Scientist: The starting design is a nanobody against a four helix bundle protein from a Gemmatimonadota bacterium.

The target is MGVQSYRDLTVWNTAVQLTLEVYRITESFPQSERFGLTSQLRRAAVSVASNIAEGHARSTRGEYRHLLSIARGSAIEVEVQLFLAEQIGYVQSSTLVKARGHCTSVSRMITSLKRAL

The nanobody is EVQLLESGGGLVQPGGSLRLSCAASGRTFSKYAMGWFRQAPGKGREFVATIDHIVDTTYYGDSVKGRFTISRDNSKNTAYLQMNSLRAEDTAVYYCAAAEFFPFVKRIPEENVYWGQGTQVTVSS

Predicted structure:
Amino acid sequence: MGVQSYRDLTVWNTAVQLTLEVYRITESFPQSERFGLTSQLRRAAVSVASNIAEGHARSTRGEYRHLLSIARGSAIEVEVQLFLAEQIGYVQSSTLVKARGHCTSVSRMITSLKRAL
Amino acid sequence: EVQLLESGGGLVQPGGSLRLSCAASGRTFSKYAMGWFRQAPGKGREFVATIDHIVDTTYYGDSVKGRFTISRDNSKNTAYLQMNSLRAEDTAVYYCAAAEFFPFVKRIPEENVYWGQGTQVTVSS
């Protein structure tokens, strides 16, 4: 499969949507978090899409499964950090609905994809 | 198992609109992603649109993006395809599909999918 074939994966496209939501959400965070929670959230979100694409490009099912597990871990990291942002008071729960849904979708799709490998 | 029944197809002039419906029965509709696919005479089946069941994330085929809108109403167990600015090349049998997840955008699912019977859409002067 070539580089563009990972773009056909629904899970990858959902990870891109998660990343876009995280960037939108974190624009409202205080400037004091620029190199803290804002940076950490954005890095974790980007890692979901990056690890899915890298895994898809690997030559073995074992490597693919491993990178998918890393991607799922990054999605959990996003979920936790969005929860922390809410508890700290940077965002309201209603603002997080779509991003939380994307985290759930990505995690479930990775589980299903790994079972098929 | 889920059963799918499409409706709303018909004959329409270029530039017109149609709304397709896909009523689902059987298992809980809310646990399925829904999709629309089409097949023109003498051609293979083509991806049109999907909508997920978690936060209604949508994906569209390149040829329909901006003109078609997929939606769902869990209270009516129904998915919809609003087709605007219809063109002759939109003429096809339109199939509703349901799956726990559609693994690919822009590709036809081969397994773990329920299909409707199809509804004919004809765009002609």

How does it sit?

Colleague: Every structure here is a model, and computation decides whether a mutation helps, harms or leaves binding unchanged. Numbering runs sequentially along each chain, without an antibody scheme.

In CDR2, Asp52 hydrogen-bonds to target Ser105, while Ile54, Val55 and Thr57 rest against the helix bearing target Gly101, His102, Thr104 and Ser105. The binder's Tyr59 reaches target Asn13 and Thr14. In CDR3, Phe101 lies against target Met109, and residues 102 to 105 run along target Asp8, Leu9 and Thr10, held by backbone hydrogen bonds.

Scientist: What does D52T+F101Y do to the nanobody?

Colleague: The mutant is a far poorer predicted binder. Thr52 loses the aspartate's hydrogen bond to target Ser105, and the binder's Tyr59 loses its bonds to target Thr14. Tyr101 keeps target Met109 and adds Ser112. The lost bonds may matter, but the two mutations' effects can't be separated. The starting design remains our reference.

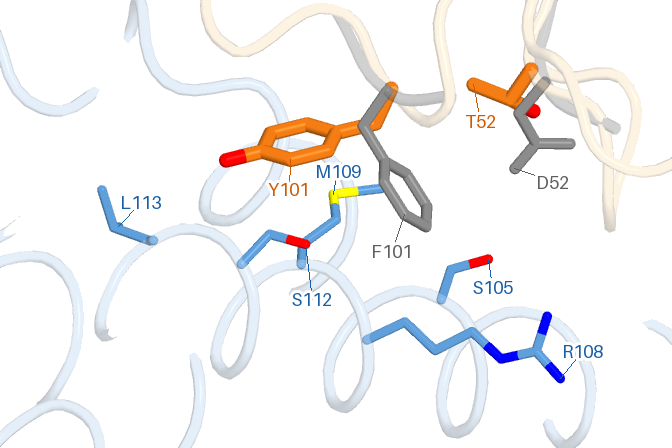
D52T+F101Y near target Ser105, Met109 and Ser112, with old side chains in gray, new ones in orange and target residues in blue. In every panel, a dashed line is a polar contact in that particular model; the text goes by what most predictions agree on, which may be fewer bonds.

Scientist: And F101S alone?

Colleague: It is much inferior by the score, and no reliable binding pose emerges. Phenylalanine offers target Met109 a broad nonpolar face, which a small polar serine presumably cannot replace.

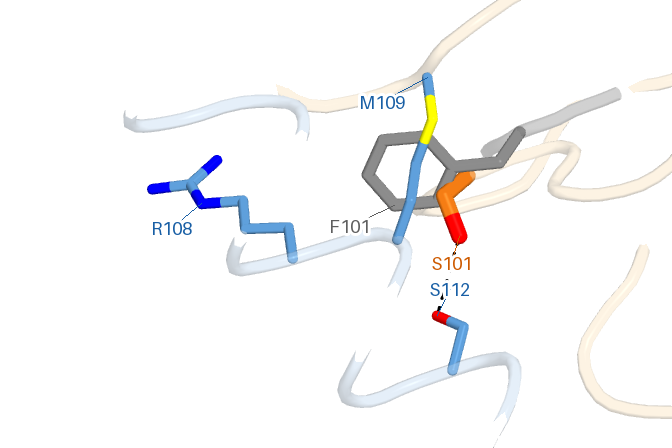
F101S beside target Arg108, Met109 and Ser112.

Scientist: How about I54L+V55A, in CDR2?

Colleague: That gives a poorer predicted binder. Leu54 still touches target Thr104 and Ser105 but trades Gly101 for Arg108, while Ala55 keeps Gly101 and adds His102. Glycine leaves an open patch on a helix, which the original pair may cover more snugly.

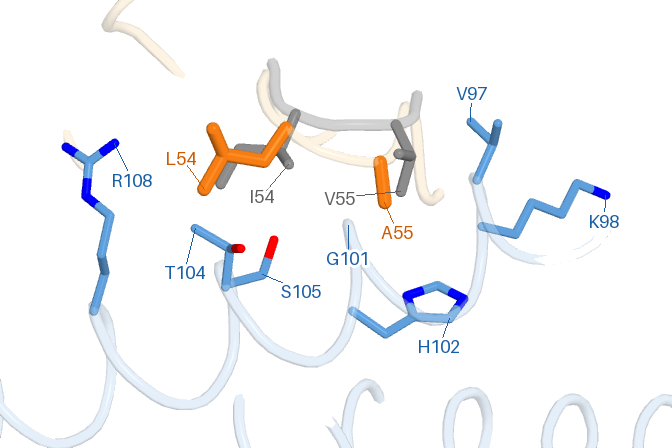
I54L+V55A with target Gly101, His102, Thr104, Ser105 and Arg108.

Scientist: What comes of V105I+K106G, in CDR3?

Colleague: This mutant is a better predicted binder and becomes the reference. Like valine, Ile105 bonds backbone to backbone with target Asp8 and lies against Thr10 and Asn13. Packing on Asp8 goes, as do backbone bonds from binder positions 104 and 105 to target Thr10. Neither lysine nor glycine at 106 steadily touches the target. The contacts don't explain the gain, though a fuller side chain or a freer loop might.

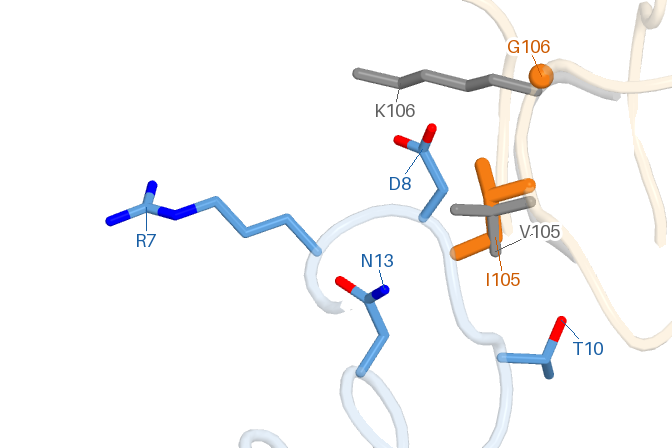
V105I+K106G near target Arg7, Asp8, Thr10 and Asn13.

Scientist: With those in place, what about F101L?

Colleague: By the score, it is far inferior. In the reference, Phe101 spans target Met109 and Ser112, whereas leucine reaches only Met109. The binder's Tyr59 also loses its bond to the backbone of target Thr14. Being hydrophobic seems insufficient here, and the flat ring's reach probably counts.

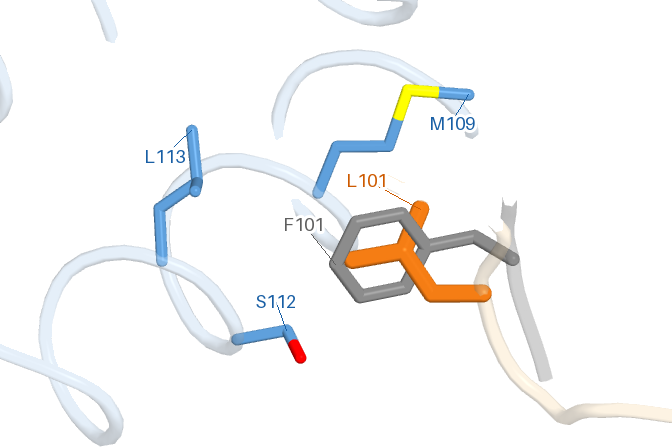
F101L facing target Met109, Ser112 and Leu113.

Scientist: Then D52Y+V55H?

Colleague: Predicted binding is much poorer. Tyr52 gives up the bond to target Ser105 and leans on Thr10 and Met109. His55 leaves target Gly101 and only grazes Val97. New polar contacts appear, including a salt bridge from the binder's Glu100 to target Arg115, but Ile54 and Thr57 lose packing on target Ser105 and His102, respectively. The bulkier pair may be unseating CDR2.

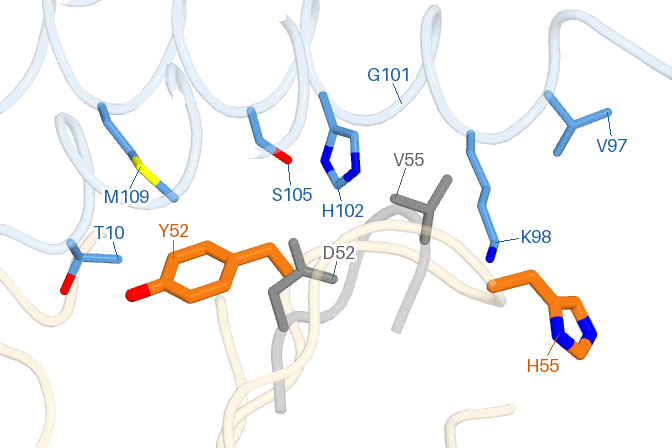
D52Y+V55H among target Thr10, Val97, Gly101, Ser105 and Met109.

Scientist: How does P103L+F104Y fare?

Colleague: It is superior by the score, so it takes over as the reference. Leu103 preserves proline's backbone bonds to target Thr10 and adds packing against Ser112 and Leu113. Tyr104 stays on target Leu9 but leaves Asp8. The binder's Phe101 moves from target Ser112 to Arg108, and its Arg107 loses a salt bridge to target Asp8. The new leucine-to-leucine contact is a plausible source of the gain, although tyrosine may contribute.

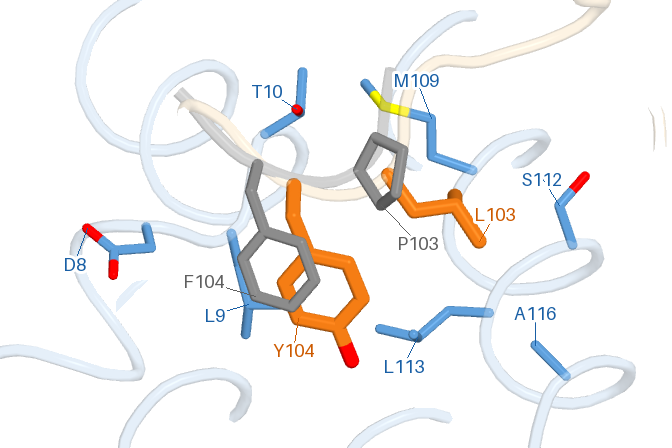
P103L+F104Y with target Asp8, Leu9, Thr10, Ser112 and Leu113.

Scientist: What happens with I105Q?

Colleague: The result is a far poorer predicted binder, whose placement is uncertain. Isoleucine sits against target Thr10 and Asn13 while its backbone bonds to Asp8. A longer, flexible, polar glutamine may fail to steady that arrangement.

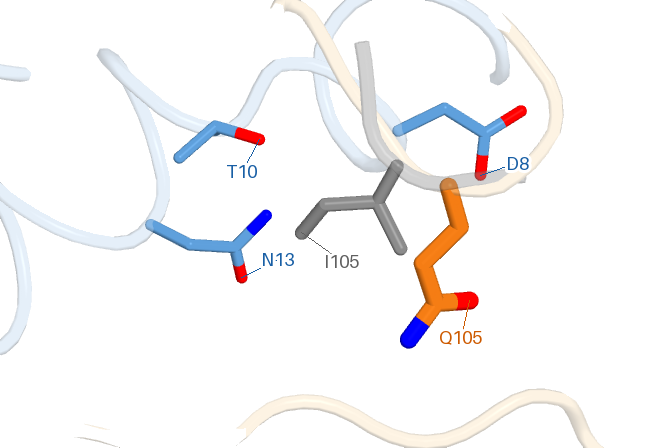
I105Q near target Asp8, Thr10 and Asn13.

Scientist: And I54T+V55E?

Colleague: This pair is inferior by the score. Thr54 retains target Gly101 but loses Thr104 and Ser105. Val55 rests on target Lys98 and Gly101, whereas glutamate finds no lasting partner, despite the nearby lysine. The binder shifts, bringing its His53 onto target Thr104 and Arg108 and costing CDR3 some packing. This patch appears to prefer nonpolar cover.

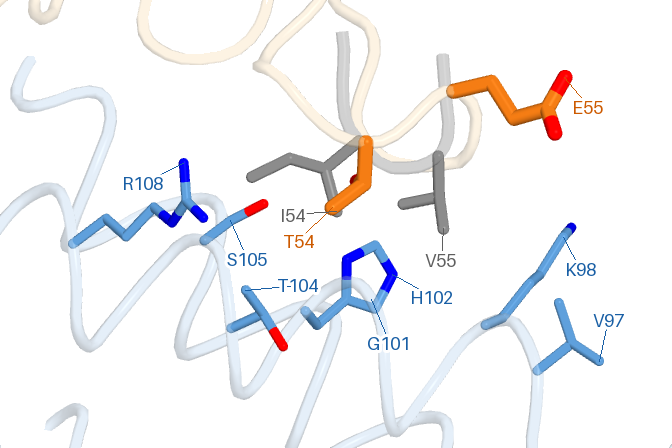
I54T+V55E with target Lys98, Gly101, Thr104, Ser105 and Arg108.

Scientist: What does F102P do?

Colleague: It makes a much poorer predicted binder, with no dependable pose. The binder's Phe102 hydrogen-bonds to target Thr10 through its backbone. Proline restricts backbone angles and lacks an amide hydrogen, so it may disrupt that geometry, though losing the ring could matter too.

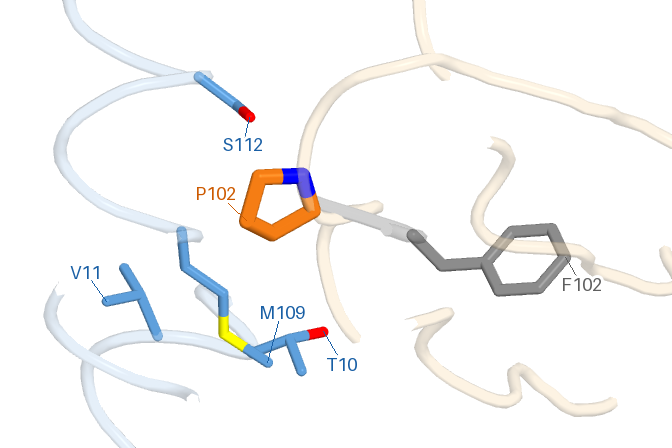
F102P beside target Thr10, Val11, Met109 and Ser112.

Scientist: What about I105R?

Colleague: The score puts it far below the reference, and the model cannot place it with confidence. Target Asp8 might look like a partner for arginine, but isoleucine holds it through the backbone. The side chain meets target Thr10 and Asn13, where a long charged group probably fits badly.

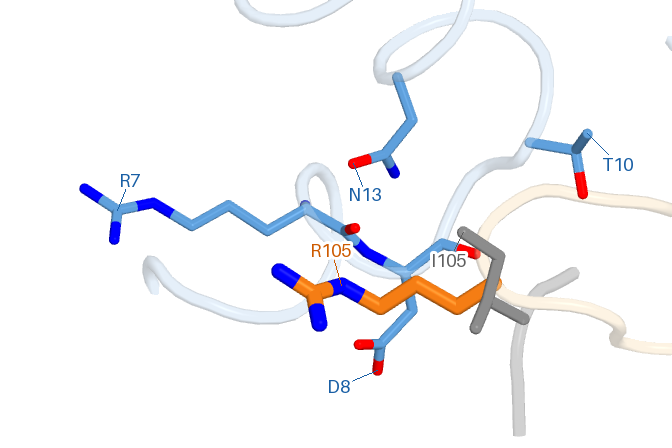
I105R laid onto the reference's pose, near target Arg7, Asp8, Thr10 and Asn13.

Scientist: And F101D+I105T together?

Colleague: They yield a far poorer predicted binder. Asp101 turns the ring's packing on target Arg108 into a salt bridge, keeps Met109 and hydrogen-bonds to Ser112. Thr105 adds a bond to the backbone of target Asp8 and keeps Thr10, but loses Asn13. Polar groups must shed water to make such bonds, so these may not repay the lost nonpolar surface.

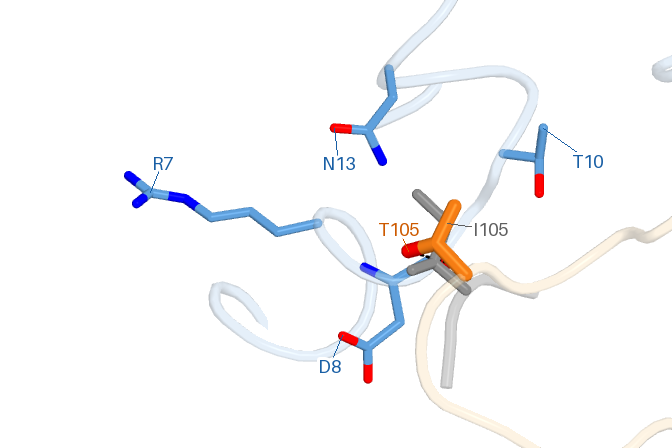
I105T with target Arg7, Asp8, Thr10 and Asn13.

Scientist: How does D52N+I105R compare?

Colleague: It is greatly inferior by the score and has no trustworthy pose. The binder's Asp52 only brushes target Ser105 in this reference. Since I105R alone already unsettles the complex, we learn little about asparagine.

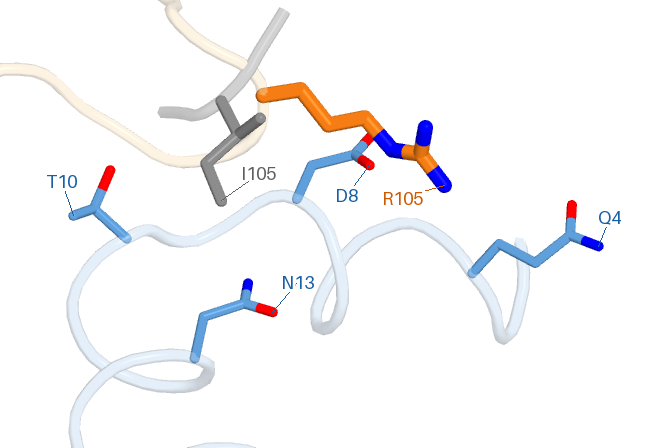
I105R laid onto the reference's pose, with target Gln4, Asp8, Thr10 and Asn13.

Scientist: What of F101Y+I105Q?

Colleague: This is a much poorer predicted binder, again without a clear placement. It alters both the ring on target Arg108 and Met109 and the side chain on target Thr10 and Asn13. Glutamine alone could account for the result, leaving tyrosine's share unclear.

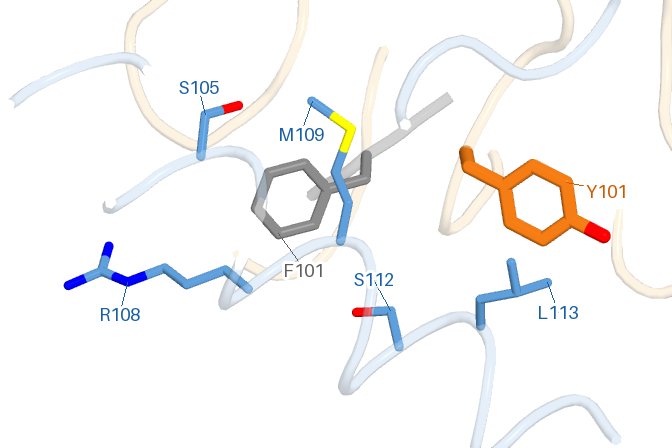
F101Y near target Arg108, Met109 and Ser112.

Scientist: And I105S?

Colleague: It is inferior by the score, though less drastically than glutamine or arginine. The binder's Ser105 keeps the backbone pairing with target Asp8 and adds another bond to that backbone, but loses the packing on Thr10 and Asn13. A small residue seemingly fits without supplying isoleucine's cover.

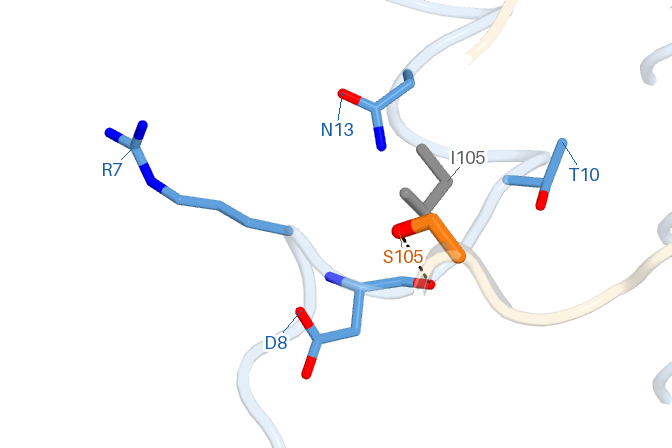
I105S beside target Asp8, Thr10 and Asn13.

Scientist: What does F101Y do by itself?

Colleague: It gives a poorer predicted binder. Tyrosine keeps target Met109 but swaps Arg108 for Ser112. Meanwhile the binder's Leu103 loses target Ser112, and its Tyr59 loses target Thr10. The ring probably limits the damage compared with serine or leucine, while the hydroxyl may nudge its neighbors out of place.

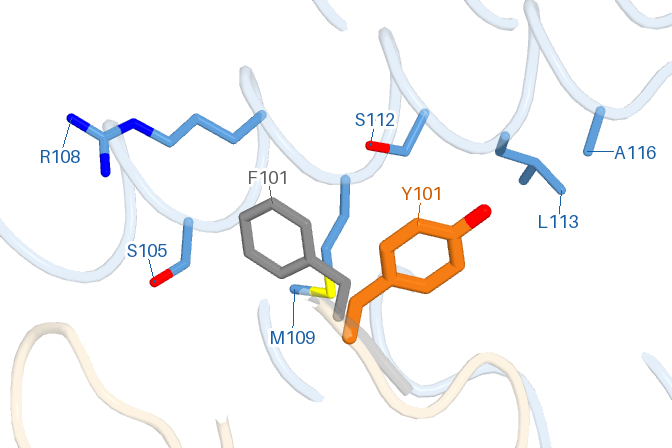
F101Y with target Arg108, Met109, Ser112 and Leu113.

Scientist: How about T57D, in CDR2?

Colleague: The mutant is a better predicted binder and is carried forward as the reference. Threonine simply rests against target His102, whereas aspartate hydrogen-bonds to it. The binder's Val55 also gains contact with that histidine, although Tyr59 loses a bond to target Thr14. A carboxylate is a good acceptor for a histidine ring's NH, which likely explains the improvement.

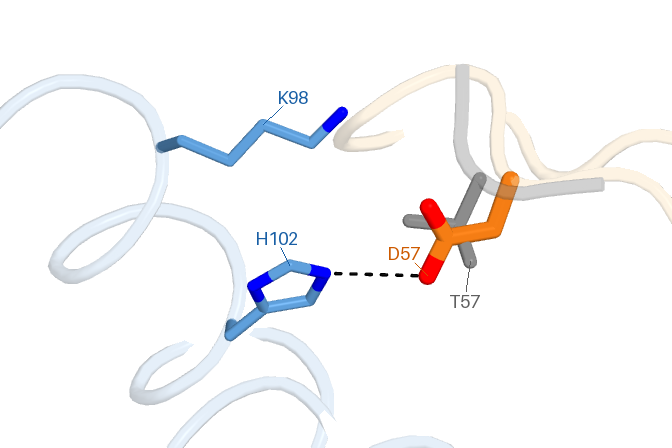
T57D near target Lys98 and His102.

Scientist: And L103P+I105V?

Colleague: Restoring those starting residues leaves it far inferior by the score. The backbone bonds to target Asp8 and Thr10 survive, but Pro103 loses target Ser112 and Leu113, and Val105 loses packing on Thr10 and Asn13. The binder's Tyr104 gains contacts with target Gln4 and Asp8, apparently too little to compensate. This suggests the larger side chains matter, without showing which matters more.

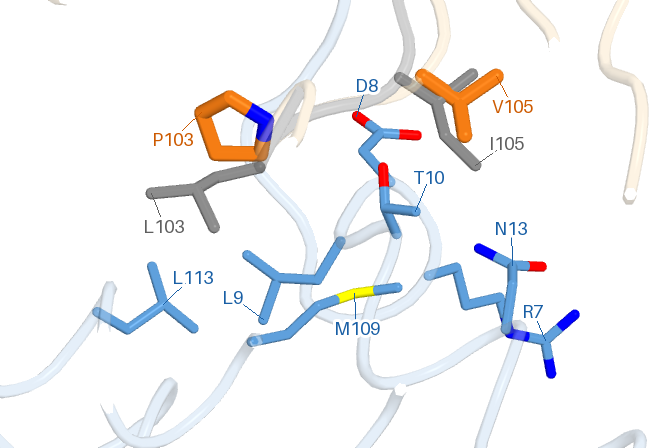
L103P+I105V among target Asp8, Thr10, Asn13 and Leu113.

Scientist: Which design is best overall?

Colleague: The one carrying T57D+P103L+F104Y+V105I+K106G. It is a far better predicted binder than the start, with a confidently modelled interface.

Its sequence is EVQLLESGGGLVQPGGSLRLSCAASGRTFSKYAMGWFRQAPGKGREFVATIDHIVDDTYYGDSVKGRFTISRDNSKNTAYLQMNSLRAEDTAVYYCAAAEFFLYIGRIPEENVYWGQGTQVTVSS

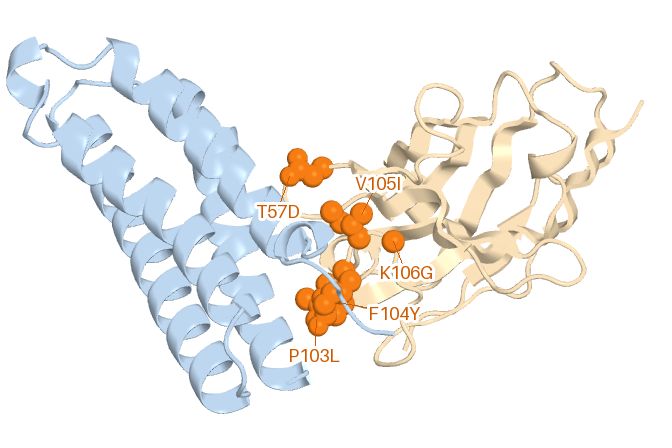
The whole final complex, with the target pale blue, the binder pale orange and side chains that differ from the start as orange spheres.

Scientist: So what does this target want from a binder?

Colleague: The predictions favor a CDR3 whose backbone bonds to target Asp8 and Thr10, with nonpolar side chains packed around those bonds. Phenylalanine is the preferred residue at binder position 101, against target Arg108 and Met109, with neighboring Glu100 forming a salt bridge to that arginine. Leucine at 103 reaches target Ser112 and Leu113, and isoleucine at 105 covers target Thr10 and Asn13. Tyr104, on target Val3 and Leu9, and Gly106 belong to the favored design, though neither is tested alone.

In CDR2, they favor Ile54 and Val55 over the helix around target Gly101, and aspartate at 57 to bond with target His102. The binder's Tyr59 adds cover on target Thr10 and Asn13. Asp52 is sensible to keep, although it never changes in isolation.

They disfavor proline at binder position 102, smaller or polar replacements at 101, polar residues at 105, especially long ones, and bulky or polar pairs in place of the CDR2 residues at 52, 54 and 55. In these models, an extra hydrogen bond or salt bridge seldom makes up for lost nonpolar packing.